Substitutions in a minibinder against the molybdopterin synthase sulfur carrier subunit

The starting design was a helical minibinder of 65 residues, modelled against the molybdopterin synthase sulfur carrier subunit from Frigoribacterium. All structures and changes in binding were predicted by computation, and none was confirmed by measurement.

Target sequence: MTTIDPHPTTDPRPPADAAAPTGVSATGVSATLRFFAAARTAVGRDDQRVEVPAGERPTVGRLLTEVRPVEGTSAADFRDVLLRCSFLVDGLTTRDREQLVPDGAVIDVMPPFAGG

Starting design: SIRGRIAAAFRRVRYLKEKIVGDDPEVREMVDHFMRTARELEKTNLEEALEVLIFVREALLEAAQ

Folding the sequences together gives this model.
């Protein structure tokens, strides 16, 4: 709180003055999803930048709804694979799709290994 | 100690990668990514480094059935 930020970097990590614990973003969130293994095949991309606008909760699950698989991939396979994935949000593990994502985050999308 | 648990978890994940995953390059890439992530976290957050390693270990054991 001590200084007035000019335009901050794209990675403000502090839990500064969160207005309320609603999780709604006042400015919106942009994140980069990186897809691995079956998720990469199902989406057809190595990565995708996605955005959640101001006024919404920028959860992992909400960001996943912005994924746009390339033409020619199976829509059923795409949704099924993503439903089974785990995530690293800037390197921290989560399976909670309600986890809030900070602006500028990198999210690794990692499907389960075989067998399950 | 937590550092000892991390070292043991790295050895276990490396072993499971070679025995269970075999030659699937996409799965090997994914396991390698978890291991690199844990190595980076060792510099700043030992508990999360261990948590990542435990996560990937359990996922590999589940895949082995």
């Amino acid at each position: 709180m001590t200084t007035i930020d000019p335009h901050p970097t794209t990675d403000p990590r502090p839990p500064a003055d969160a207005a309320a614990p609603t999780g709604v973003s006042a400015t919106g969130v942009s994140a980069t999803l990186r897809f691995f293994a079956a998720a990469r095949t199902a989406v057809g991309r190595d990565d995708q930048r996605v955005e959640v606008p101001a006024g919404e909760r920028p959860t992992v699950g909400r960001l996943l709804t912005e994924v746009r698989p390339v033409e020619g991939t199976s829509a059923a396979d795409f949704r099924d694979v993503l439903l089974r994935c785990s995530f690293l949000v800037d390197g921290l593990t989560t399976r909670d799709r309600e986890q809030l994502v900070p602006d500028g985050a990198v999210i690794d999308v990692m499907p389960p290994f075989a067998g399950g | 100690s937590i550092r000892g648990r991390i070292a043991a978890a790295f050895r276990r994940v490396r072993y499971l990668k070679e025995k269970i995953v075999g030659d699937d390059p996409e799965v090997r890439e994914m396991v390698d990514h978890f291991m690199r992530t844990a190595r980076e976290l060792e510099k700043t957050n030992l508990e999360e480094a261990l948590e990542v390693l435990i996560f990937v270990r359990e996922a590999l054991l589940e895949a082995a059935q």

The binder met the target with its second and third helices. On helix 2, Met30 and His33 lay against target Phe36 and Met110, His33 also hydrogen-bonded to target Asp108, and Glu29 formed a salt bridge with target Arg40. On helix 3, Glu48, Val52 and Phe55 lay near the target stretch from Ser86 to Arg95. Nonpolar side chains from both helices gathered around Phe113, in a target loop. This design served as the initial lead.

The first variant carried Phe55Ile, replacing a helix 3 ring that rested on target Ser86 and Arg95. Introducing it decreased the binder's predicted affinity for the target. No reliable bound arrangement emerged. Isoleucine is shorter and branches close to the backbone, so it may have lacked the reach to cover this surface.

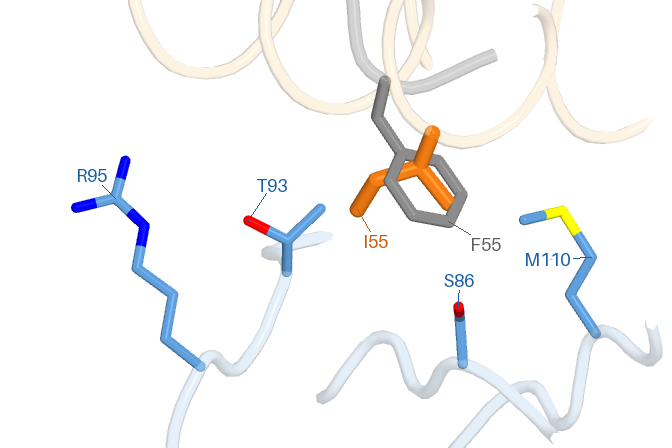
Binder Phe55Ile near target Ser86, Thr93, Arg95 and Met110, with the old side chain gray, the new one orange and target residues blue. Dashes in these pictures mark polar contacts in a single prediction; only those that persist from model to model count as bonds in the text.

Phe55Met exchanged the same ring for a flexible, unbranched side chain. This form was predicted to perform on a par with the current lead and was not kept. Met55 touched target Ser86, Leu88, Thr93 and Met110, and several neighbouring contacts rearranged. Taken with the isoleucine result, this suggested that nonpolar reach mattered more here than aromaticity.

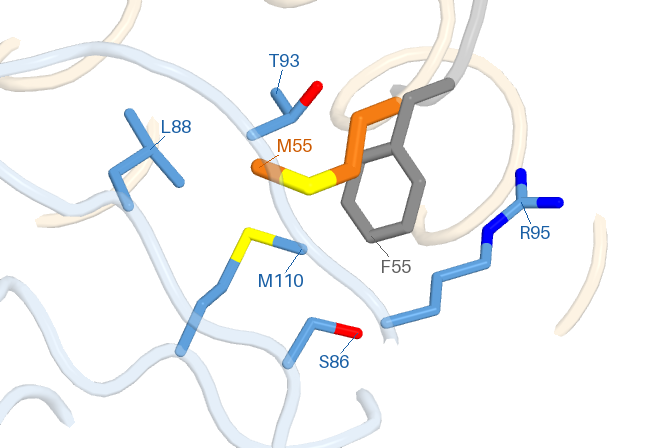
Binder Phe55Met with target Ser86, Leu88, Thr93, Arg95 and Met110.

Glu48Tyr replaced a helix 3 glutamate that lay against target Leu92 and hydrogen-bonded to the backbone and side chain of target Thr93. It left the binder's modelled hold about as it was, and the lead stood. Tyr48 kept the Leu92 contact without the hydrogen bonds. Either those bonds contributed little or the ring made up for them.

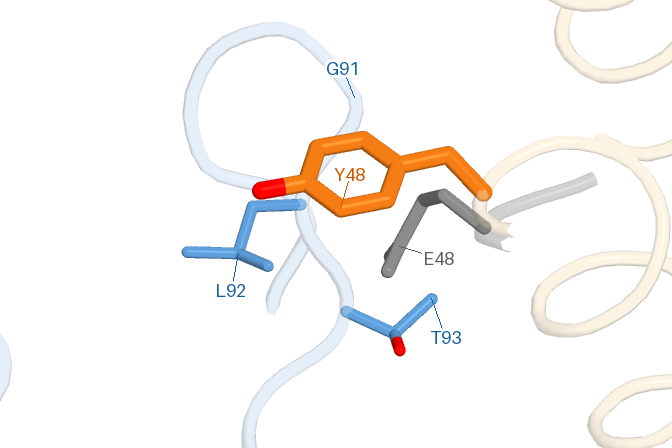
Binder Glu48Tyr with target Gly91, Leu92 and Thr93.

Phe34Trp enlarged a helix 2 ring seated among target Leu88, Met110 and Phe113. The prediction placed it below the current lead. The binder could no longer be positioned with confidence, perhaps because the larger indole did not fit a nonpolar space that phenylalanine already filled.

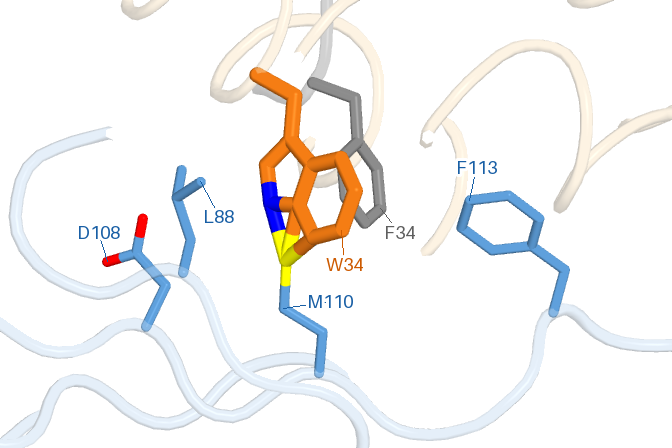
Binder Phe34Trp with target Leu88, Asp108, Met110 and Phe113.

Gln65Asn shortened the binder's C-terminal residue, which had no persistent contact with the target. With this substitution, the binder was expected to bind about equally well, and the lead was unchanged. Asn65 also stayed free of the target, consistent with a position outside the interface.

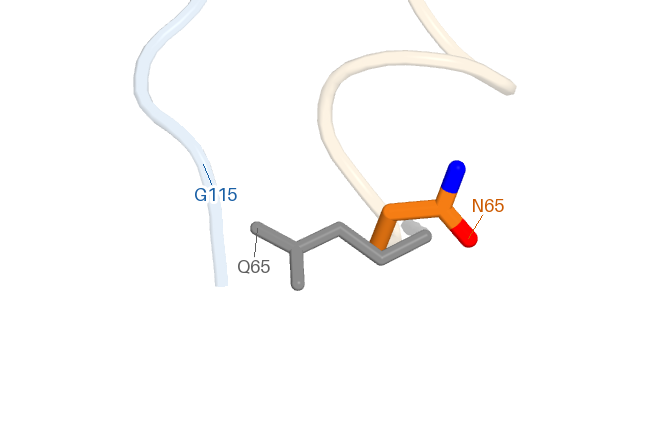
Binder Gln65Asn with target Gly115.

Ala63Arg put a long, charged side chain near the end of helix 3, where alanine touched target Phe113. Following the substitution, the complex showed impaired binding in the prediction. It had no well-defined arrangement. Arginine may have crowded the target ring or brought charge into its nonpolar surroundings.

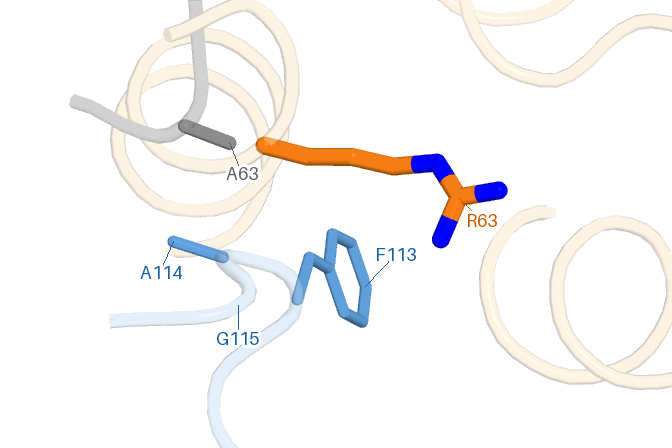
Binder Ala63Arg with target Phe113, Ala114 and Gly115.

Glu51Ser removed a helix 3 charge that had no regular partner on the target. Introducing it left predicted affinity essentially unchanged, and it was not carried forward. Ser51 only grazed target Thr93, while binder Ala63 gained a contact with target Ala114. Neither contact appeared to add much.

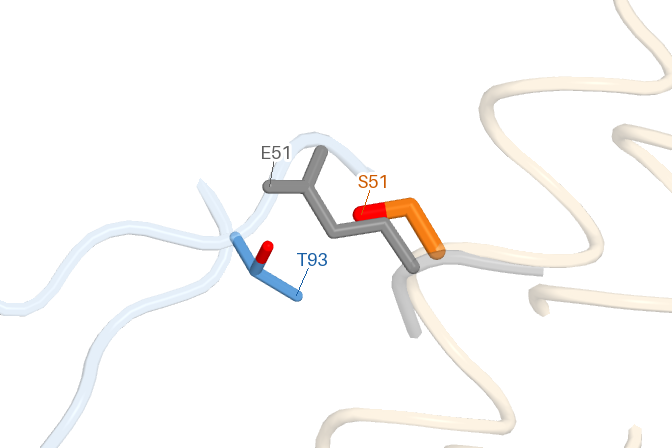
Binder Glu51Ser with target Thr93.

Val52Tyr placed a large ring on helix 3 where a compact valine had met target Thr93. This form was computed to perform worse than the current lead. No trustworthy placement was obtained, and a plausible reason was too little room for tyrosine between the helix and the target.

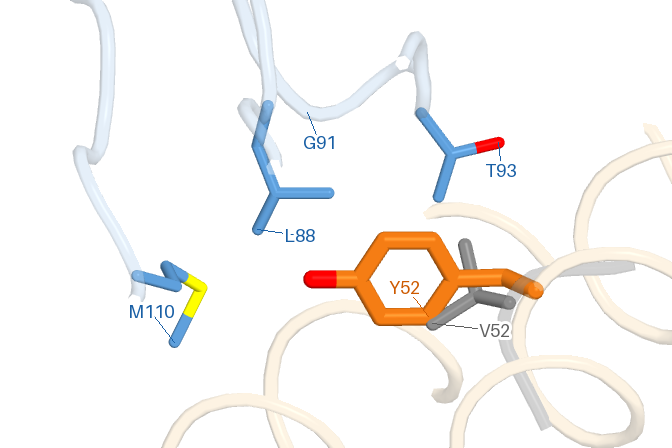
Binder Val52Tyr laid onto the earlier design's pose, with target Leu88, Gly91, Thr93 and Met110.

Glu26Asp shortened an acidic side chain early in helix 2 that rested on target Ala37. It left the modelled hold tighter, and this variant became the current lead. Asp26 still touched Ala37, so that contact did not explain the gain. Aspartate often suits the start of a helix, and it may also have held its charge in a more useful place.

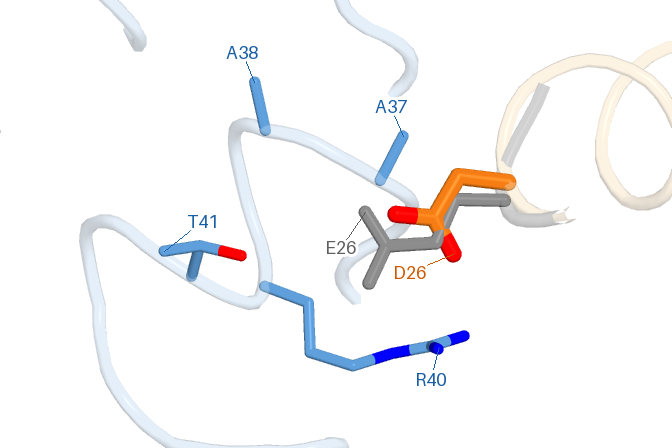
Binder Glu26Asp with target Ala37, Ala38, Arg40 and Thr41.

Gln65Thr, made with Asp26 in place, changed the terminal glutamine that lay clear of the target. The prediction put it level with the current lead, and it was set aside. Like asparagine, threonine found no lasting contact there.

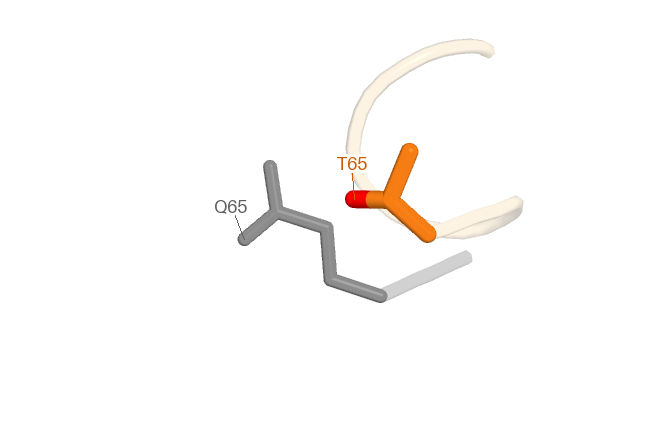
Binder Gln65Thr, with no target residue close enough to be drawn.

Phe55Asp put a short acid in place of the ring that now covered target Ser86, Thr93 and Arg95. With it, the binder was expected to bind far worse. The complex could not be modelled reliably. A nearby arginine might seem to invite an acid, but aspartate probably gave up both the reach and the nonpolar surface that methionine had preserved.

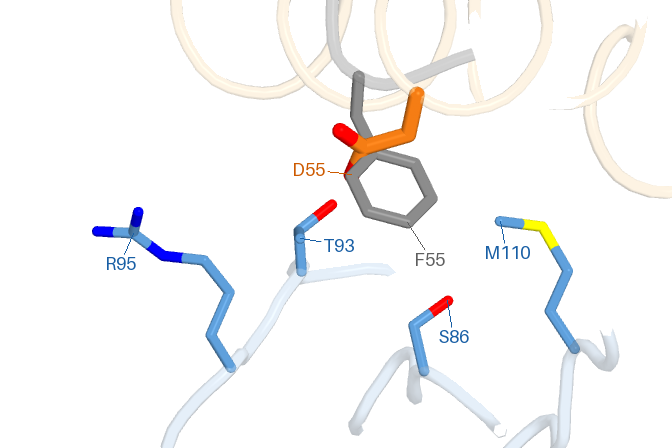
Binder Phe55Asp with target Ser86, Thr93, Arg95 and Met110.

Glu48Tyr, Glu51Gly and Ala59Met were made together on helix 3. Glu48 had touched target Leu92 and hydrogen-bonded to the backbone of target Thr93, Glu51 had no consistent partner, and Ala59 had met target Phe113. Following these substitutions, the complex showed greatly improved predicted binding, and all three passed into the current lead. Tyr48 lay on target Gly91 and Leu92, Gly51 brushed Thr93, and Met59 rested against Phe113. Binder Leu41 also reached target Gly91, and binder Glu62 formed a salt bridge with target Arg95. Methionine may have covered Phe113 more fully, but it was not tested alone. Glu48Tyr by itself had been neutral in the starting design, and the gain could be assigned only to the combination.

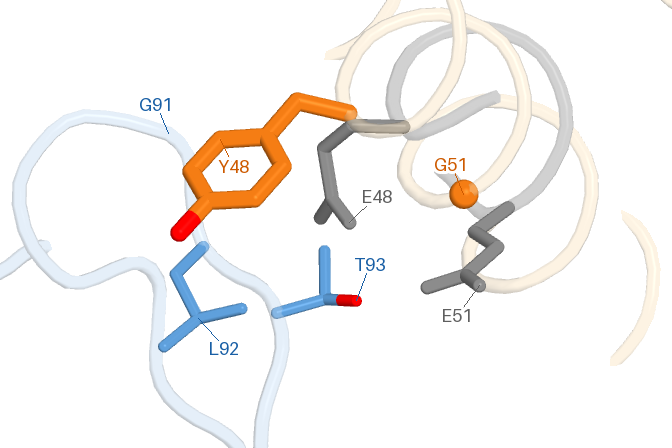
Binder Glu48Tyr and Glu51Gly with target Gly91, Leu92 and Thr93.

The next variant combined Leu41Met on helix 2 with Tyr48Ile and Leu60Arg on helix 3. Leu41 had touched target Gly91, Tyr48 target Gly91 and Leu92, and Leu60 target Phe113. Introducing the set sharply decreased predicted affinity. The binder shifted on the target: Met41 met target Asp90, Ile48 had no stable contact, and Arg60 lay against Phe113. Binder Phe55 and Met59 gained contact with target Met110 while binder Phe34 lost it. Binder Met30 left target Ala37, and a salt bridge the lead had between its Asp26 and target Arg40 broke. Charge beside Phe113 may have driven the shift, though the three effects could not be separated.

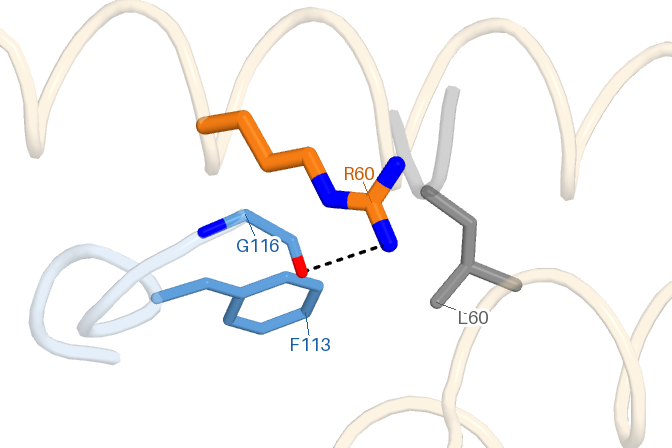
Binder Leu60Arg with target Phe113 and Gly116, the old binder laid onto the new pose.

Leu41Tyr changed only the helix 2 leucine that touched target Gly91. This form was predicted to perform far worse than the current lead. Tyr41 made no sustained contact with the target. The ring may have fitted poorly beside the target loop, but that lost contact alone hardly explained so large a drop.

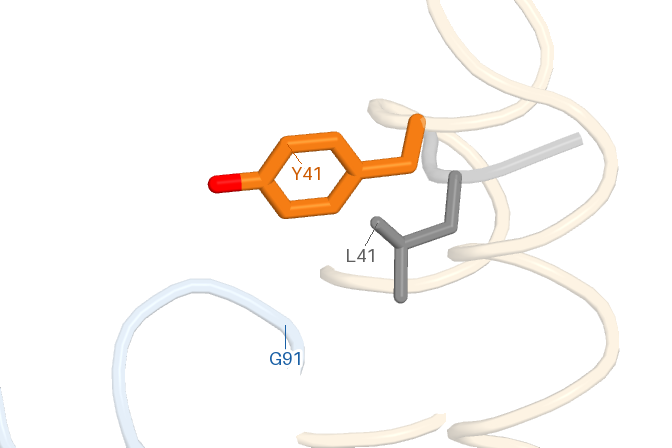
Binder Leu41Tyr with target Gly91.

His33Tyr, Phe34Arg and Met59Tyr altered both contact helices. His33 had lain against target Phe36, Asp108 and Met110, with a hydrogen bond to Asp108. Phe34 had sat among target Leu88, Met110 and Phe113, and Met59 had also touched Phe113. Together the substitutions left the computed hold far looser. No dependable bound structure was found. Burying arginine in a nonpolar patch was a likely cost, although either tyrosine could have contributed.

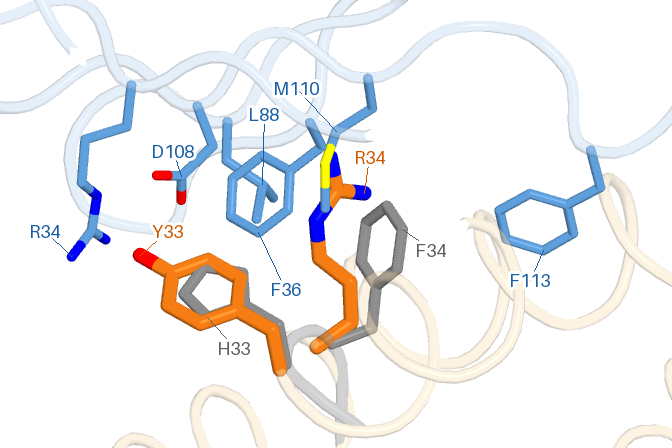
Binder His33Tyr and Phe34Arg laid onto the earlier design's pose, with target Phe36, Leu88, Asp108, Met110 and Phe113.

Asp26Leu, Met59Val and Ala63Phe came as a set. Asp26 had touched target Ala37 and paired with target Arg40, while Met59 and Ala63 had both met target Phe113. The prediction placed this variant far below the current lead. Its position on the target was uncertain. Leucine could not form the salt bridge, and redistributing bulk along helix 3 may have spoiled the fit around Phe113, but no single cause was isolated.

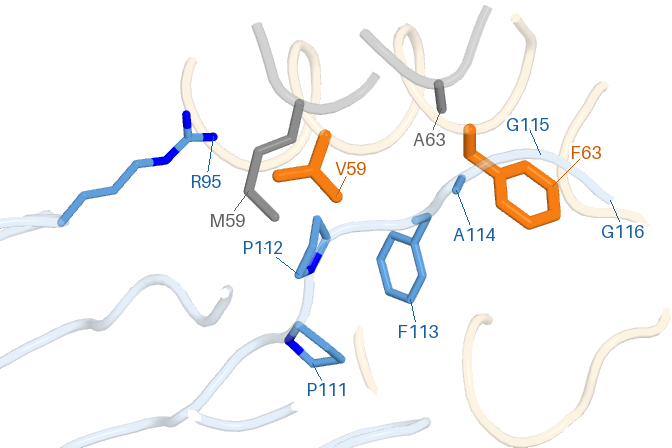
Binder Met59Val and Ala63Phe with target Arg95 and the target stretch from Pro111 to Gly116.

Leu41His, Glu62Asp and Ala63Val replaced, respectively, a contact with target Gly91, a salt bridge with target Arg95 and a contact with target Phe113. With these made, the binder was expected to bind far worse. The modelling gave no convincing complex. A more polar residue at 41, a shorter reach toward Arg95 and a branched side chain beside Phe113 were all possible costs.

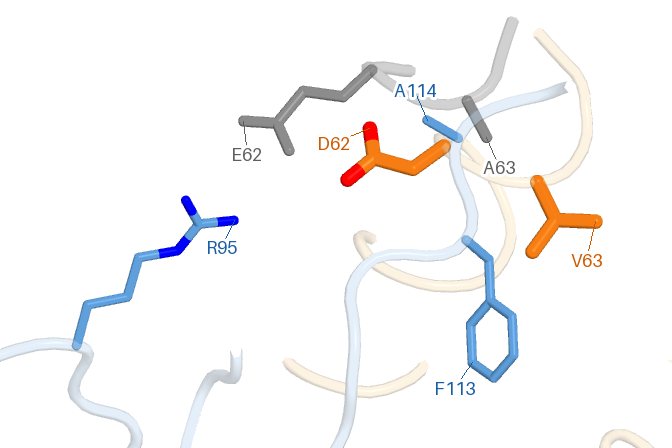
Binder Ala63Val and Glu62Asp with target Arg95, Phe113 and Ala114.

Val27Gly removed a helix 2 side chain that rested on target Phe113. Following the substitution, the complex showed greatly improved predicted binding, and the variant became the current lead. Gly27 only skimmed Phe113, but binder Val21, on helix 1, now reached the ring. Binder Leu41 lost its contact with target Gly91. Glycine usually destabilises a helix, yet here removing the valine may have let Phe113 settle further in among the helices.

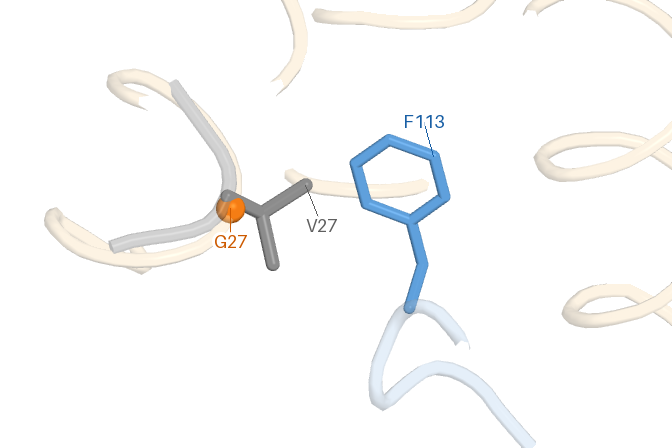
Binder Val27Gly with target Phe113.

The best design overall carried Glu26Asp, Val27Gly, Glu48Tyr, Glu51Gly and Ala59Met. It was predicted to bind far better than the starting design, and its interface was modelled with confidence.

Final design: SIRGRIAAAFRRVRYLKEKIVGDDPDGREMVDHFMRTARELEKTNLEYALGVLIFVREMLLEAAQ

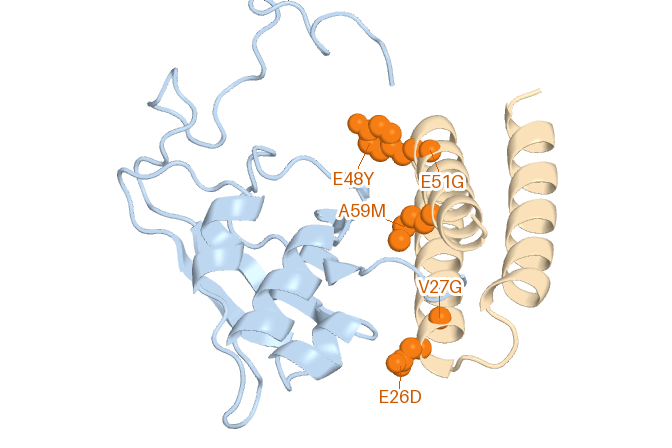
The whole final complex, with the target pale blue, the binder pale orange and side chains that differ from the start as orange spheres.

The predictions favored, above all, a fitted nonpolar pocket for target Phe113, lined by binder Val21, Met30, Val31, Val56, Met59, Leu60 and Ala63. Room seemed to matter as well as contact: glycine outperformed valine at binder position 27, and every variant that enlarged Ala63 fared worse, though only arginine was tested alone. Beside this pocket, binder Met30, His33 and Phe34 covered the target patch of Phe36, Leu88 and Met110. The predictions also favored compact valine over tyrosine at binder position 52, and a long nonpolar side chain, phenylalanine or methionine, at 55.

Around that core, the favored design paired its Asp26 and Glu29 with target Arg40, its Glu62 with target Arg95 and its His33 with target Asp108. Binder positions 48, 51 and 65 tolerated the single substitutions tried and were not among the main contacts of the final complex. The predictions argued against tryptophan at binder position 34, tyrosine at 41, isoleucine or aspartate at 55, and arginine around target Phe113, although the evidence on arginine at 34 and 60 came only from combined substitutions.